# A nanobody against a Lactobacillus helix-turn-helix protein

The target was a helix-turn-helix domain-containing protein from Lactobacillus, and the sequence used may represent a single domain of it. The binding site lay along one face of a helix and took in the loop after it, together with a loop near the C-terminus. The binder was a nanobody (VHH), numbered here sequentially along its chain rather than by an antibody scheme. All structures and outcomes were computed, and none was checked by experiment.

Target sequence: MPIEERLEKTQKEIESEIRIAMLEKDTTQSQLAEDLNLSKNVVSEAVRGYNTPRAKKARKKIRRWLGMEESNE

Starting nanobody: QVQLVESGGGLVQPGGRLRLSCAASGFTFSGYVLQWYRQSPGTERELVAAIGRTGTRTDYGDSVKGRFTISRDNAKTTVYLEMNSLKPEDTATYYCSAYRFFRPYWGRGTQVTVSS

Co-folded model of the target and the binder:
């Protein structure tokens, strides 16, 4: 498969995992932004799997908050 | 023992409807997010719909929004997928899944075929 298609699927996989974890914790992107002291735009970028430094940093906080990365880190 | 058993699949014409059911046992159903995934030969499995523990929050894949509805009945330990306006592109094996803390359980799948 072309590398671009694999990257697209990876971003969709990231987004699906986070959205399912958000349903598990009964939370929303707005609530995450408030709880983690992040802007709504940064949370949206993080959830959508963007590879910018700020999106990656925010996504790590979001995943840890949602219990997706086994809380130590 | 955990079990997820899908039913309600079949052959249907384009524009038709089907209702899938997934009966669950062996775990505390109300504590899990329920999902439907689908997979066609030669493609990767994709999320179709997901529903939160209480049933008040749902999420849908873009290609099925407005046509499919996920619901759950915690008393009957069953999750449903109401499928309307079916298209040939919806042809796939549909899998029920229950998710909590990186521990997904999967059903065996039910075939949905949309063809003239």
């Amino acid at each position: 498969m072309p590398i671009e298609e694999r990257l697209e699927k990876t971003q969709k996989e990231i987004e699906s995992e986070i959205r399912i974890a958000m349903l598990e914790k009964d939370t929303t992107q707005s609530q995450l932004a408030e709880d983690l002291n992040l802007s709504k735009n940064v949370v949206s970028e993080a959830v959508r799997g963007y590879n910018t430094p700020r999106a990656k940093k925010a996504r790590k906080k979001i995943r840890r908050w949602l219990g997706m990365e086994e809380s130590n880190e | 023992q955990v079990q997820l058993v899908e039913s309600g699949g079949g052959l249907v014409q384009p524009g038709g409807r089907l209702r899938l059911s997934c009966a669950a046992s062996g775990f505390t159903f109300s504590g899990y997010v329920l999902q439907w995934y689908r997979q066609s030969p030669g493609t990767e499995r994709e999320l179709v719909a997901a529903i939160g523990r209480t049933g008040t929050r749902t999420d849908y894949g873009d290609s099925v929004k407005g046509r499919f509805t996920i619901s759950r009945d915690n008393a009957k330990t069953t999750v449903y997928l109401e499928m309307n306006s079916l298209k040939p592109e919806d042809t796939a094996t549909y899998y029920c899944s229950a998710y909590r803390f990186f521990r997904p359980y999967w059903g065996r799948g039910t075939q949905v075929t949309v063809s003239s």

In the starting model, the nanobody's Gln35, Leu47 and Tyr99 gathered around the target's Ile20, while its Val33 lay against the target's Leu23 and Glu24. CDR2 reached the target's Arg19, Glu24, Asp26 and Thr27, and CDR3 extended to its Gly67 and Met68. Each trial was made on the current lead, meaning the best design up to that point, and compared with it. Substitutions always refer to the nanobody.

## The CDR2 and CDR3 edges of the site

Trial 1 made the substitution R57S in CDR2, which was predicted to be harmful. Arg57 had rested against the target's Asp26, formed a salt bridge with it and hydrogen-bonded to the backbone of the target's Thr27. The variant could not be placed on the target with confidence. Serine is short and uncharged, so it probably could neither reach that loop nor complement its acidic side chain. The starting design remained the current lead.

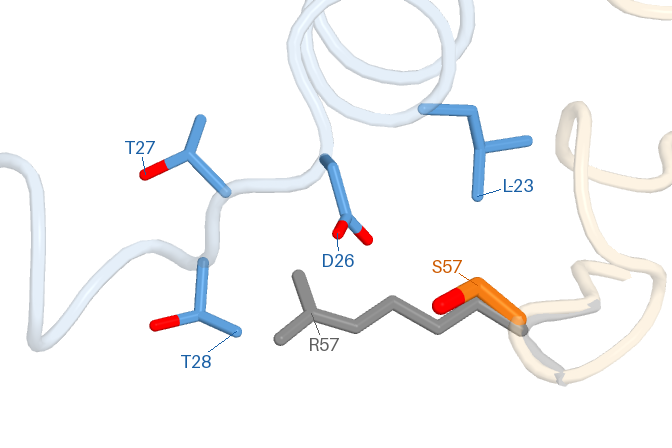
R57S laid onto the earlier design's pose near the target's Leu23, Asp26, Thr27 and Thr28, with the old side chain in gray, the new one in orange and target residues in blue. Each close-up shows one of several predicted models, with close polar atoms joined by dashes; the description keeps to bonds found in a majority of the models.

Trial 2, T58R+R100K, gave a poorer predicted binder and was dropped. Thr58 in CDR2 had only grazed the target's Leu23, and Arg100 in CDR3 had been just as marginal at the target's Glu24. No reliable pose emerged for the variant. Such faint contacts did not explain the loss, and neither substitution could be singled out.

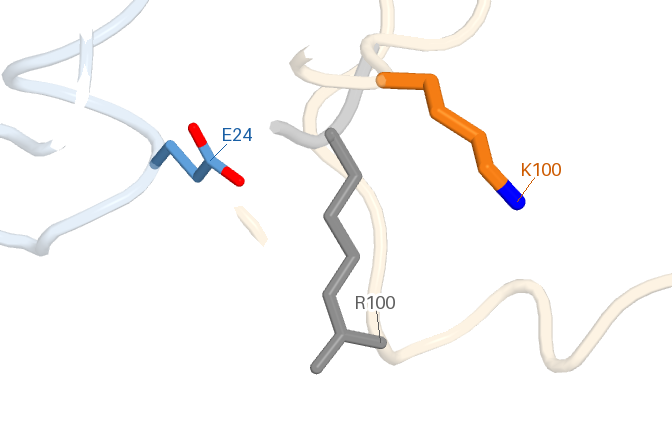
R100K laid onto the earlier design's pose, beside the target's Glu24.

With R53K+F102W in trial 3, predicted affinity was higher. In CDR3, Phe102 had lain against the target's Gly67 and Met68. Trp102 kept Met68, traded Gly67 for Arg63 and Glu69, and hydrogen-bonded to the Glu69 backbone. The indole ring is broader than a phenyl ring and carries an NH donor, which plausibly suited a loop with exposed backbone. In CDR2, Lys53 hardly reached the target's Glu24, whose backbone Arg53 had hydrogen-bonded, while the nanobody's Tyr99 gained contact with that glutamate. The contacts pointed toward the tryptophan, but it was not tested alone. Both substitutions were carried forward.

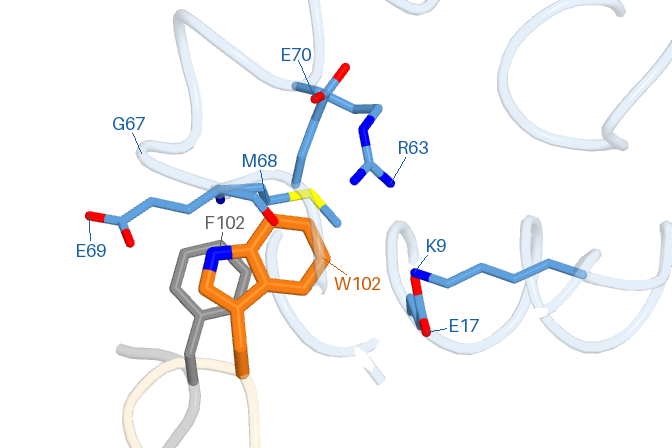
F102W among target residues including Arg63, Gly67, Met68, Glu69 and Glu70.

In trial 4, A50Y+T58H was predicted to bind worse than the current lead and was not kept. Ala50 and Thr58, both in CDR2, had been at the fringe of the target's Leu23, and the variant's binding mode was uncertain. Rings at these positions may have needed more room than was available, although the old contacts gave little evidence for any cause.

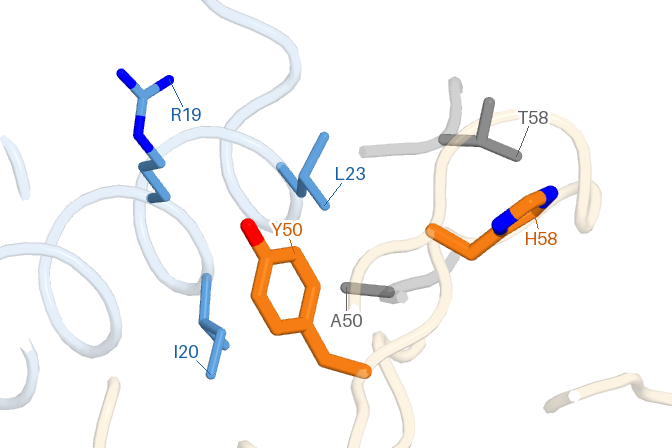
A50Y+T58H near the target's Arg19, Ile20 and Leu23.

Trial 5 combined R57N+W102R, a pair predicted to be damaging. It removed the arginine that held the target's Asp26 and Thr27, along with the tryptophan that covered its Arg63, Met68 and Glu69, and no dependable complex was obtained. Asparagine can hydrogen-bond but cannot form a salt bridge. Arginine at 102 offered a less hydrophobic surface to Met68 and may have been repelled by Arg63. Either could have accounted for the result, and the current lead stood.

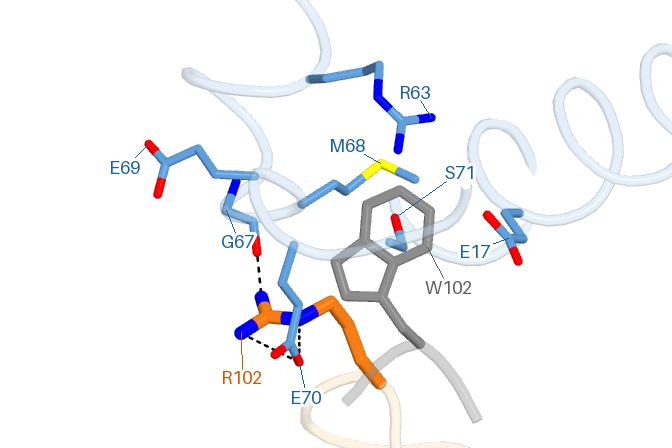
W102R near target residues including Arg63, Met68, Glu69 and Glu70.

## Around the target's Arg19 and Ile20

Predicted affinity was far lower in trial 6, which tested R57H+Y99F. Tyr99 in CDR3 had been in contact with the target's Ile20 and Glu24, and phenylalanine kept its ring while removing the hydroxyl. Histidine, shorter than arginine and mostly neutral, was an unlikely replacement in the salt bridge from position 57 to the target's Asp26. The variant had no trustworthy pose and was discarded. Because replacing Arg57 alone had already been unfavorable, this trial could not show whether the hydroxyl mattered.

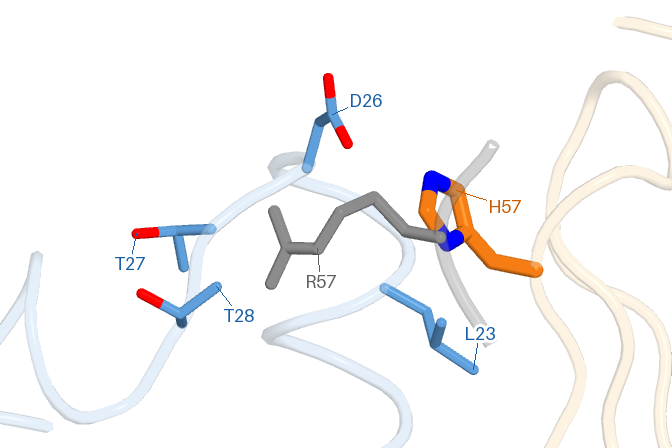
R57H beside the target's Leu23, Asp26, Thr27 and Thr28.

Trial 7 introduced Q35Y alone, and the result was a poorer predicted binder. Gln35 in CDR1 had sat against the target's Ile20, and with tyrosine there the placement of the nanobody became unclear. An aromatic ring can be a good partner for isoleucine, but the nanobody's Leu47 and Tyr99 already surrounded this one, so crowding was a reasonable inference. Gln35 was retained.

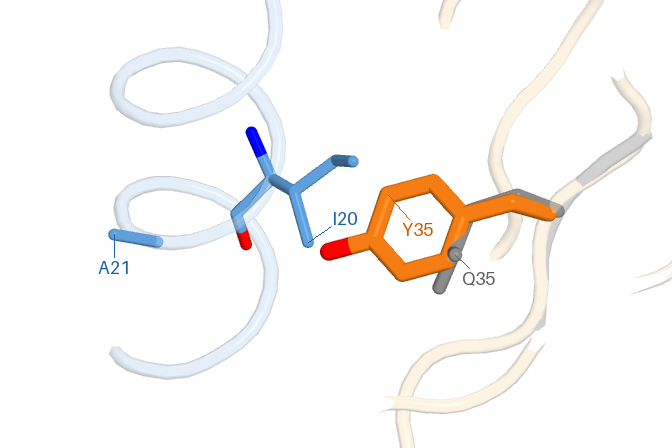
Q35Y laid onto the earlier design's pose, next to the target's Ile20 and Ala21.

R57Y+D59M, in trial 8, was predicted to be very harmful and was set aside. These CDR2 positions had carried complementary charges, with Arg57 paired to the target's Asp26 and Asp59 to the target's Arg19. Neither tyrosine nor methionine can make a salt bridge, and the variant found no convincing position on the target. Losing the charge pairing was a likely cause, though the share of each substitution was unknown.

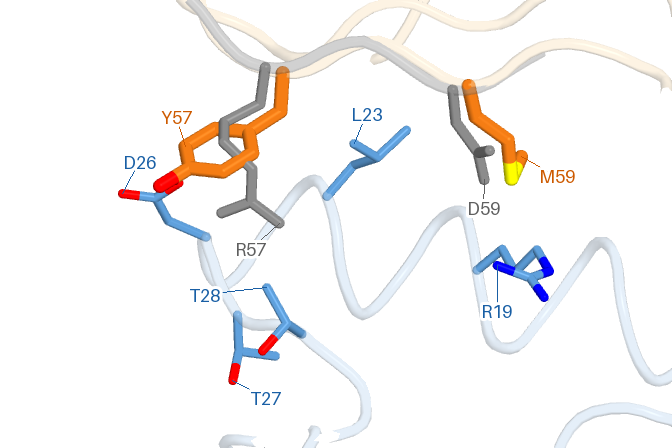
R57Y+D59M with the target's Arg19, Leu23, Asp26, Thr27 and Thr28.

Trial 9 tested Y99I+W102E, which was predicted to bind much worse. Both aromatic residues belonged to CDR3, Tyr99 lying over the target's Ile20 and Glu24 and Trp102 against its C-terminal loop. The modelled arrangement of the variant was too uncertain to read. Isoleucine has less reach than tyrosine, and glutamate would have brought a negative charge toward the target's Glu69 while giving up the ring against Met68. The current lead was unchanged.

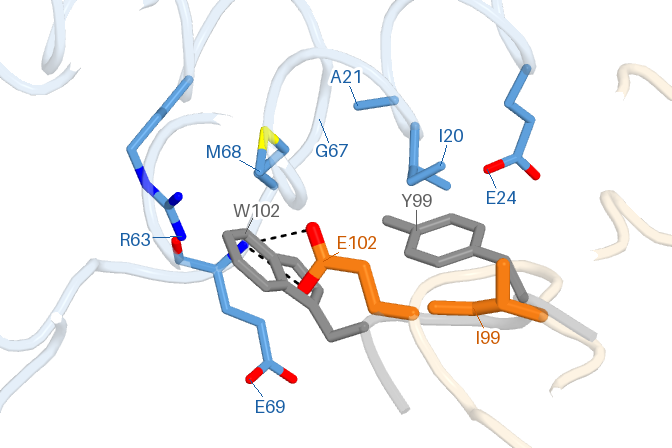
Y99I+W102E near target residues including Ile20, Glu24, Arg63, Met68 and Glu69.

## The helix end at Leu23 and Glu24

In trial 10, G52N+F101S was predicted to be advantageous. Gly52 in CDR2 had scarcely met the target's Leu23, whereas Asn52 settled against it and hydrogen-bonded to the target's Asp26. A short amide seemed well suited to a spot where a hydrophobic residue adjoined an acidic one. In CDR3, Phe101 had no consistent contact in the current lead, while Ser101 made a backbone hydrogen bond to the target's Glu24. Phe101 had made such a bond in the starting design, so serine probably helped the loop's positioning rather than supplying a new chemical group. The nanobody's Arg57 lost its hydrogen bond to the target's Thr27 backbone. The gain belonged to the pair, and both substitutions entered the current lead.

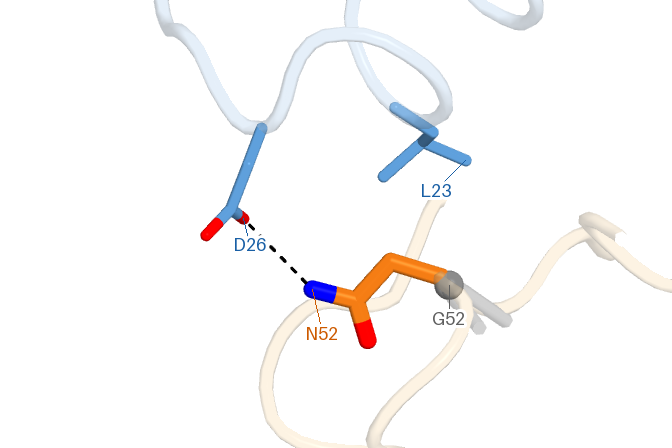
G52N beside the target's Leu23 and Asp26.

Y99L, the only substitution in trial 11, lowered predicted affinity. Leu99 still met the target's Ile20 but no longer reached Glu24, suggesting that hydrophobicity alone did not replace the span of the tyrosine. Elsewhere, the nanobody's Trp102 picked up the target's Ala21, and its Lys65 came close to the target's Arg19, a potentially repulsive pairing. Tyr99 stayed.

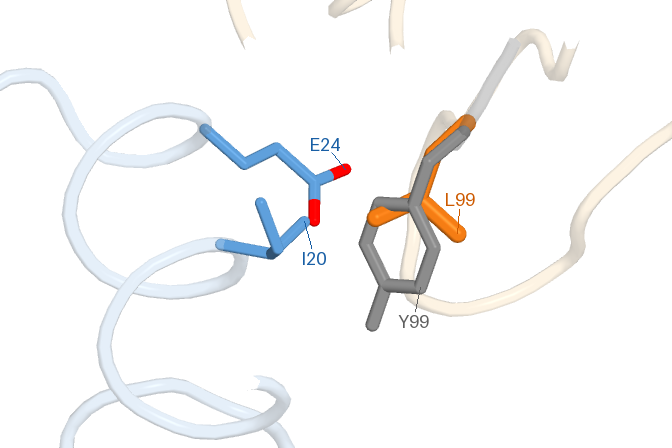
Y99L with the target's Ile20 and Glu24.

Trial 12 made V33R in CDR1 and produced a far poorer predicted binder. Val33 had nestled among the target's Ile20, Leu23 and Glu24, at the middle of the site. The arginine variant could not be docked with any certainty and was rejected. Although Glu24 offered an opposite charge, a long, charged side chain probably fitted badly in a tight and largely hydrophobic space.

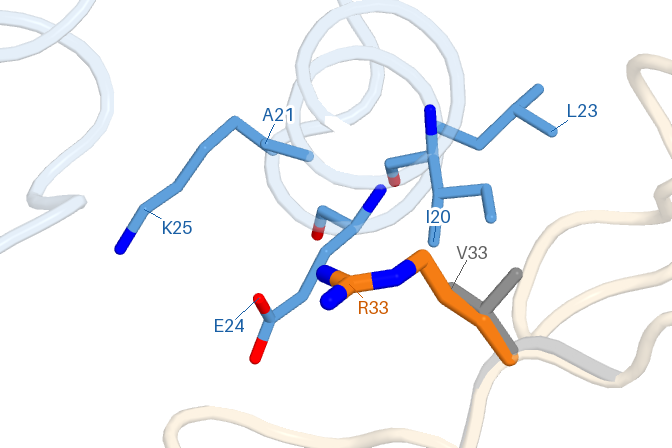
V33R laid onto the earlier design's pose near the target's Ile20, Ala21, Leu23, Glu24 and Lys25.

The pair V33Y+N52L in trial 13 was predicted to be highly damaging, and it was not carried forward. Tyrosine put a large ring where Val33 had fitted against the target's helix. Leucine at 52 might have suited the target's Leu23, but its side chain could not reproduce the hydrogen bond from Asn52 to the target's Asp26. With no credible pose, crowding and lost hydrogen bonding both remained possible explanations.

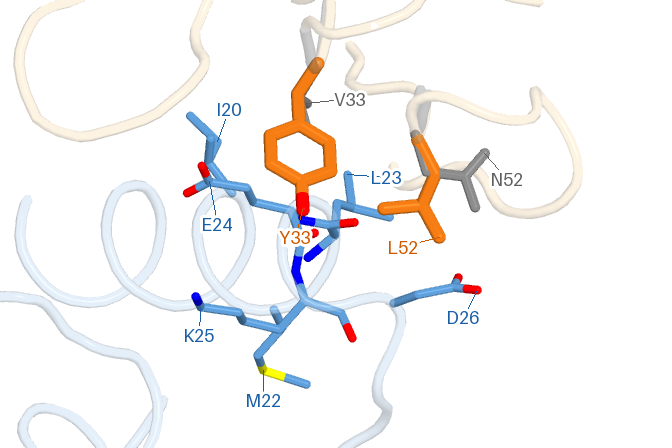
V33Y+N52L laid onto the earlier design's pose near target residues including Ile20, Leu23, Glu24 and Asp26.

For trial 14, V33Y+Y99M, predicted affinity was much lower than that of the current lead, which was kept. Val33 and Tyr99 had shared the target's Ile20 and Glu24, and the variant's pose was unresolved. Placing a ring at 33 and a flexible methionine at 99 evidently did not recreate that fit. Together with the arginine result, this suggested that position 33 had little room for a large side chain.

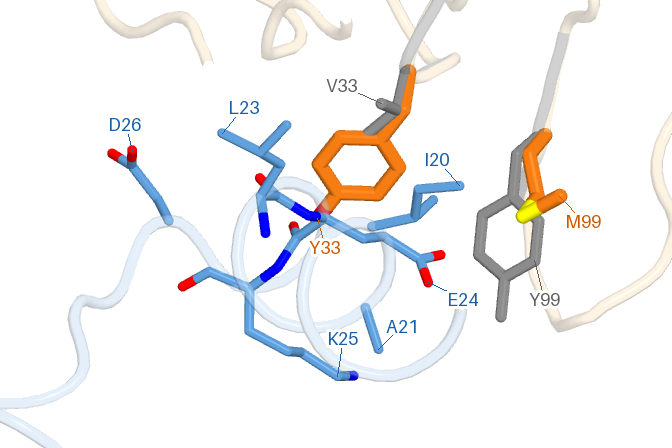
V33Y+Y99M laid onto the earlier design's pose near target residues including Ile20, Ala21, Leu23 and Glu24.

Trial 15 tried N52E+T58I in CDR2, and the variant was predicted to bind worse. Glu52 lost the hydrogen bond to the target's Asp26 and only brushed Leu23, as might be expected of one acid placed near another. Ile58 did not keep even the faint contact that threonine had with Leu23. The nanobody's Arg57 met Leu23 and regained the target's Thr27 backbone. In the framework, Glu44 gained contact with the target's Thr10, but Glu46 lost a salt bridge to its Lys12. Neither substitution was adopted.

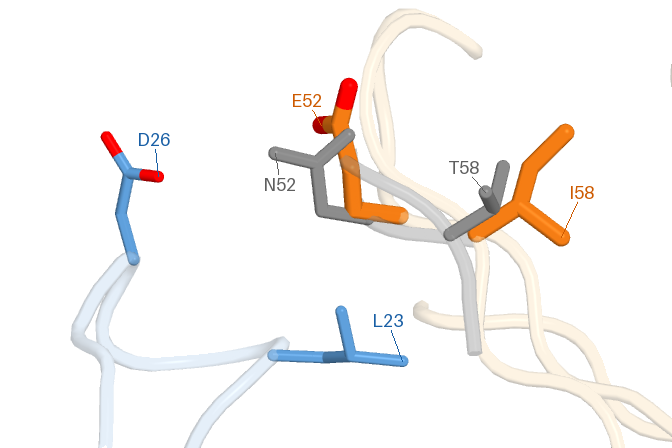
N52E+T58I beside the target's Leu23 and Asp26.

## CDR3 along the helix face

P104F, in trial 16, was predicted to be very helpful. Pro104 in CDR3 had made no lasting contact with the target, whereas Phe104 lay against its Glu17 and Ile20. These residues are about one helical turn apart, and the flat ring probably covered both the isoleucine and the aliphatic part of the glutamate. Removing proline may also have eased the loop's geometry, and the nanobody's Tyr99 now reached the target's Ala21 as well. This single substitution accounted for the large gain, and the variant became the current lead.

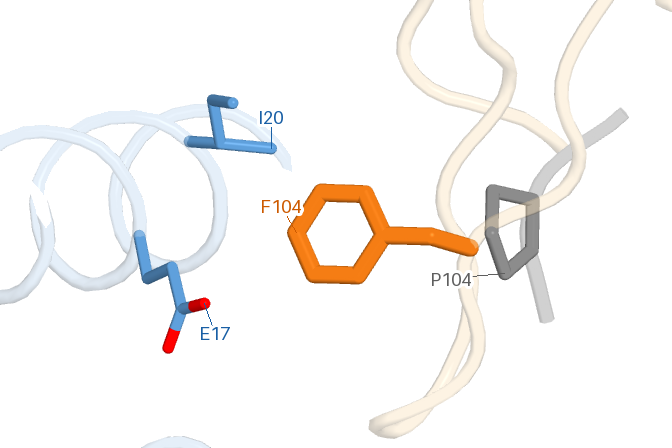
P104F with the target's Glu17 and Ile20.

In trial 17, Y99G was predicted to bind far worse. Tyr99 had spanned the target's Ile20, Ala21 and Glu24, while glycine left only tenuous contact with Ile20 and Glu24. Deleting the side chain probably opened a gap over the helix and may have loosened CDR3. A salt bridge gained between the nanobody's Arg57 and the target's Asp26 did not compensate, and the tyrosine was kept.

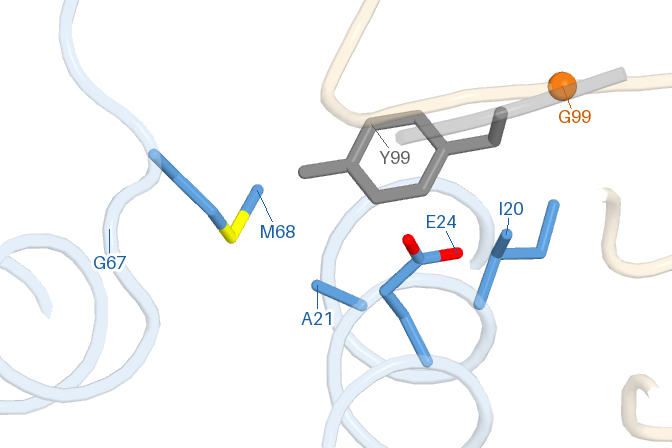
Y99G near the target's Ile20, Ala21, Glu24, Gly67 and Met68.

Trial 18, D59P+Y99K, yielded a much poorer predicted binder and was discarded. Lys99 kept contact with the target's Ile20 and Ala21 and formed a salt bridge with Glu24. Pro59 touched the target's Leu23 but gave up the salt bridge from Asp59 to Arg19. The nanobody's Arg57 also gained contact with Leu23 and a salt bridge to Asp26. These additions may have been outweighed by the lost charge pair, the lost ring or backbone strain from proline, and the trial could not separate those causes.

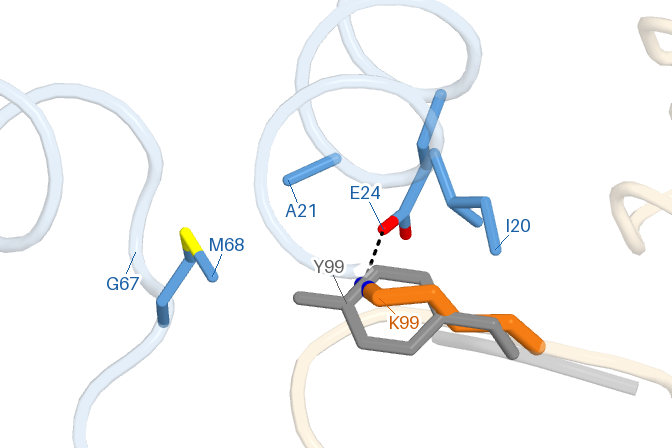
Y99K near the target's Ile20, Ala21, Glu24, Gly67 and Met68.

## The whole interface

The best design overall was the one from trial 16, carrying G52N+R53K+F101S+F102W+P104F. It was predicted to bind far better than the starting nanobody, and its interface was modelled with confidence.

Final nanobody: QVQLVESGGGLVQPGGRLRLSCAASGFTFSGYVLQWYRQSPGTERELVAAINKTGTRTDYGDSVKGRFTISRDNAKTTVYLEMNSLKPEDTATYYCSAYRSWRFYWGRGTQVTVSS

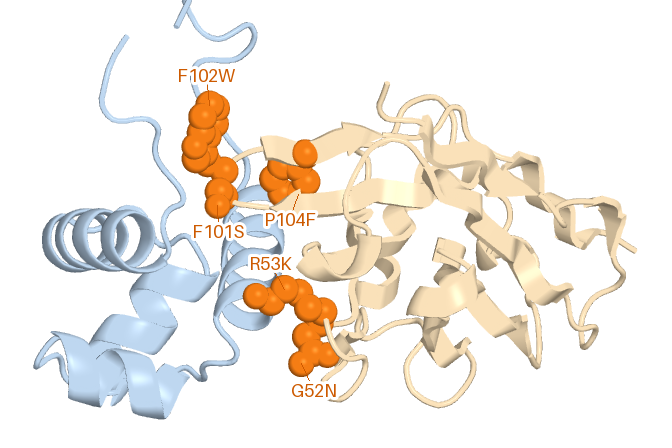
The whole final complex, with the target in pale blue, the nanobody in pale orange and side chains that differ from the start as orange spheres.

The predictions favored enclosing the target's Ile20, which in the final model was surrounded by the nanobody's Val33, Gln35, Tyr37, Leu47, Tyr99 and Phe104. They favored a compact hydrophobic side chain at 33, glutamine over tyrosine at 35, and tyrosine at 99 to span the target's Ile20, Ala21 and Glu24. Phenylalanine at 104, over the target's Glu17 and Ile20, gave the clearest gain from a single substitution.

Around that core, the predictions favored matched polar groups: Asn52 toward the target's Asp26, Asp59 toward its Arg19, and the backbone at Ser101 toward its Glu24. Trp102 supplied a broad ring against the target's Met68, Glu69 and Glu70. The support for these choices came from paired substitutions, so their individual contributions remained uncertain. Framework Glu44, Glu46 and Tyr60 also reached the target's Thr10, Lys12 and Arg19, respectively, but were never varied. Every variant that replaced Arg57 was predicted to bind worse, although those trials preceded Asn52 and Arg57 was not among the final model's main contacts.

The predictions disfavored large side chains at 33 and 35 and any replacement tried for Tyr99. With the same caution about paired substitutions, they also argued against removing the acid at 59, placing an acid or leucine at 52, and exchanging the ring at 102 for a charged side chain.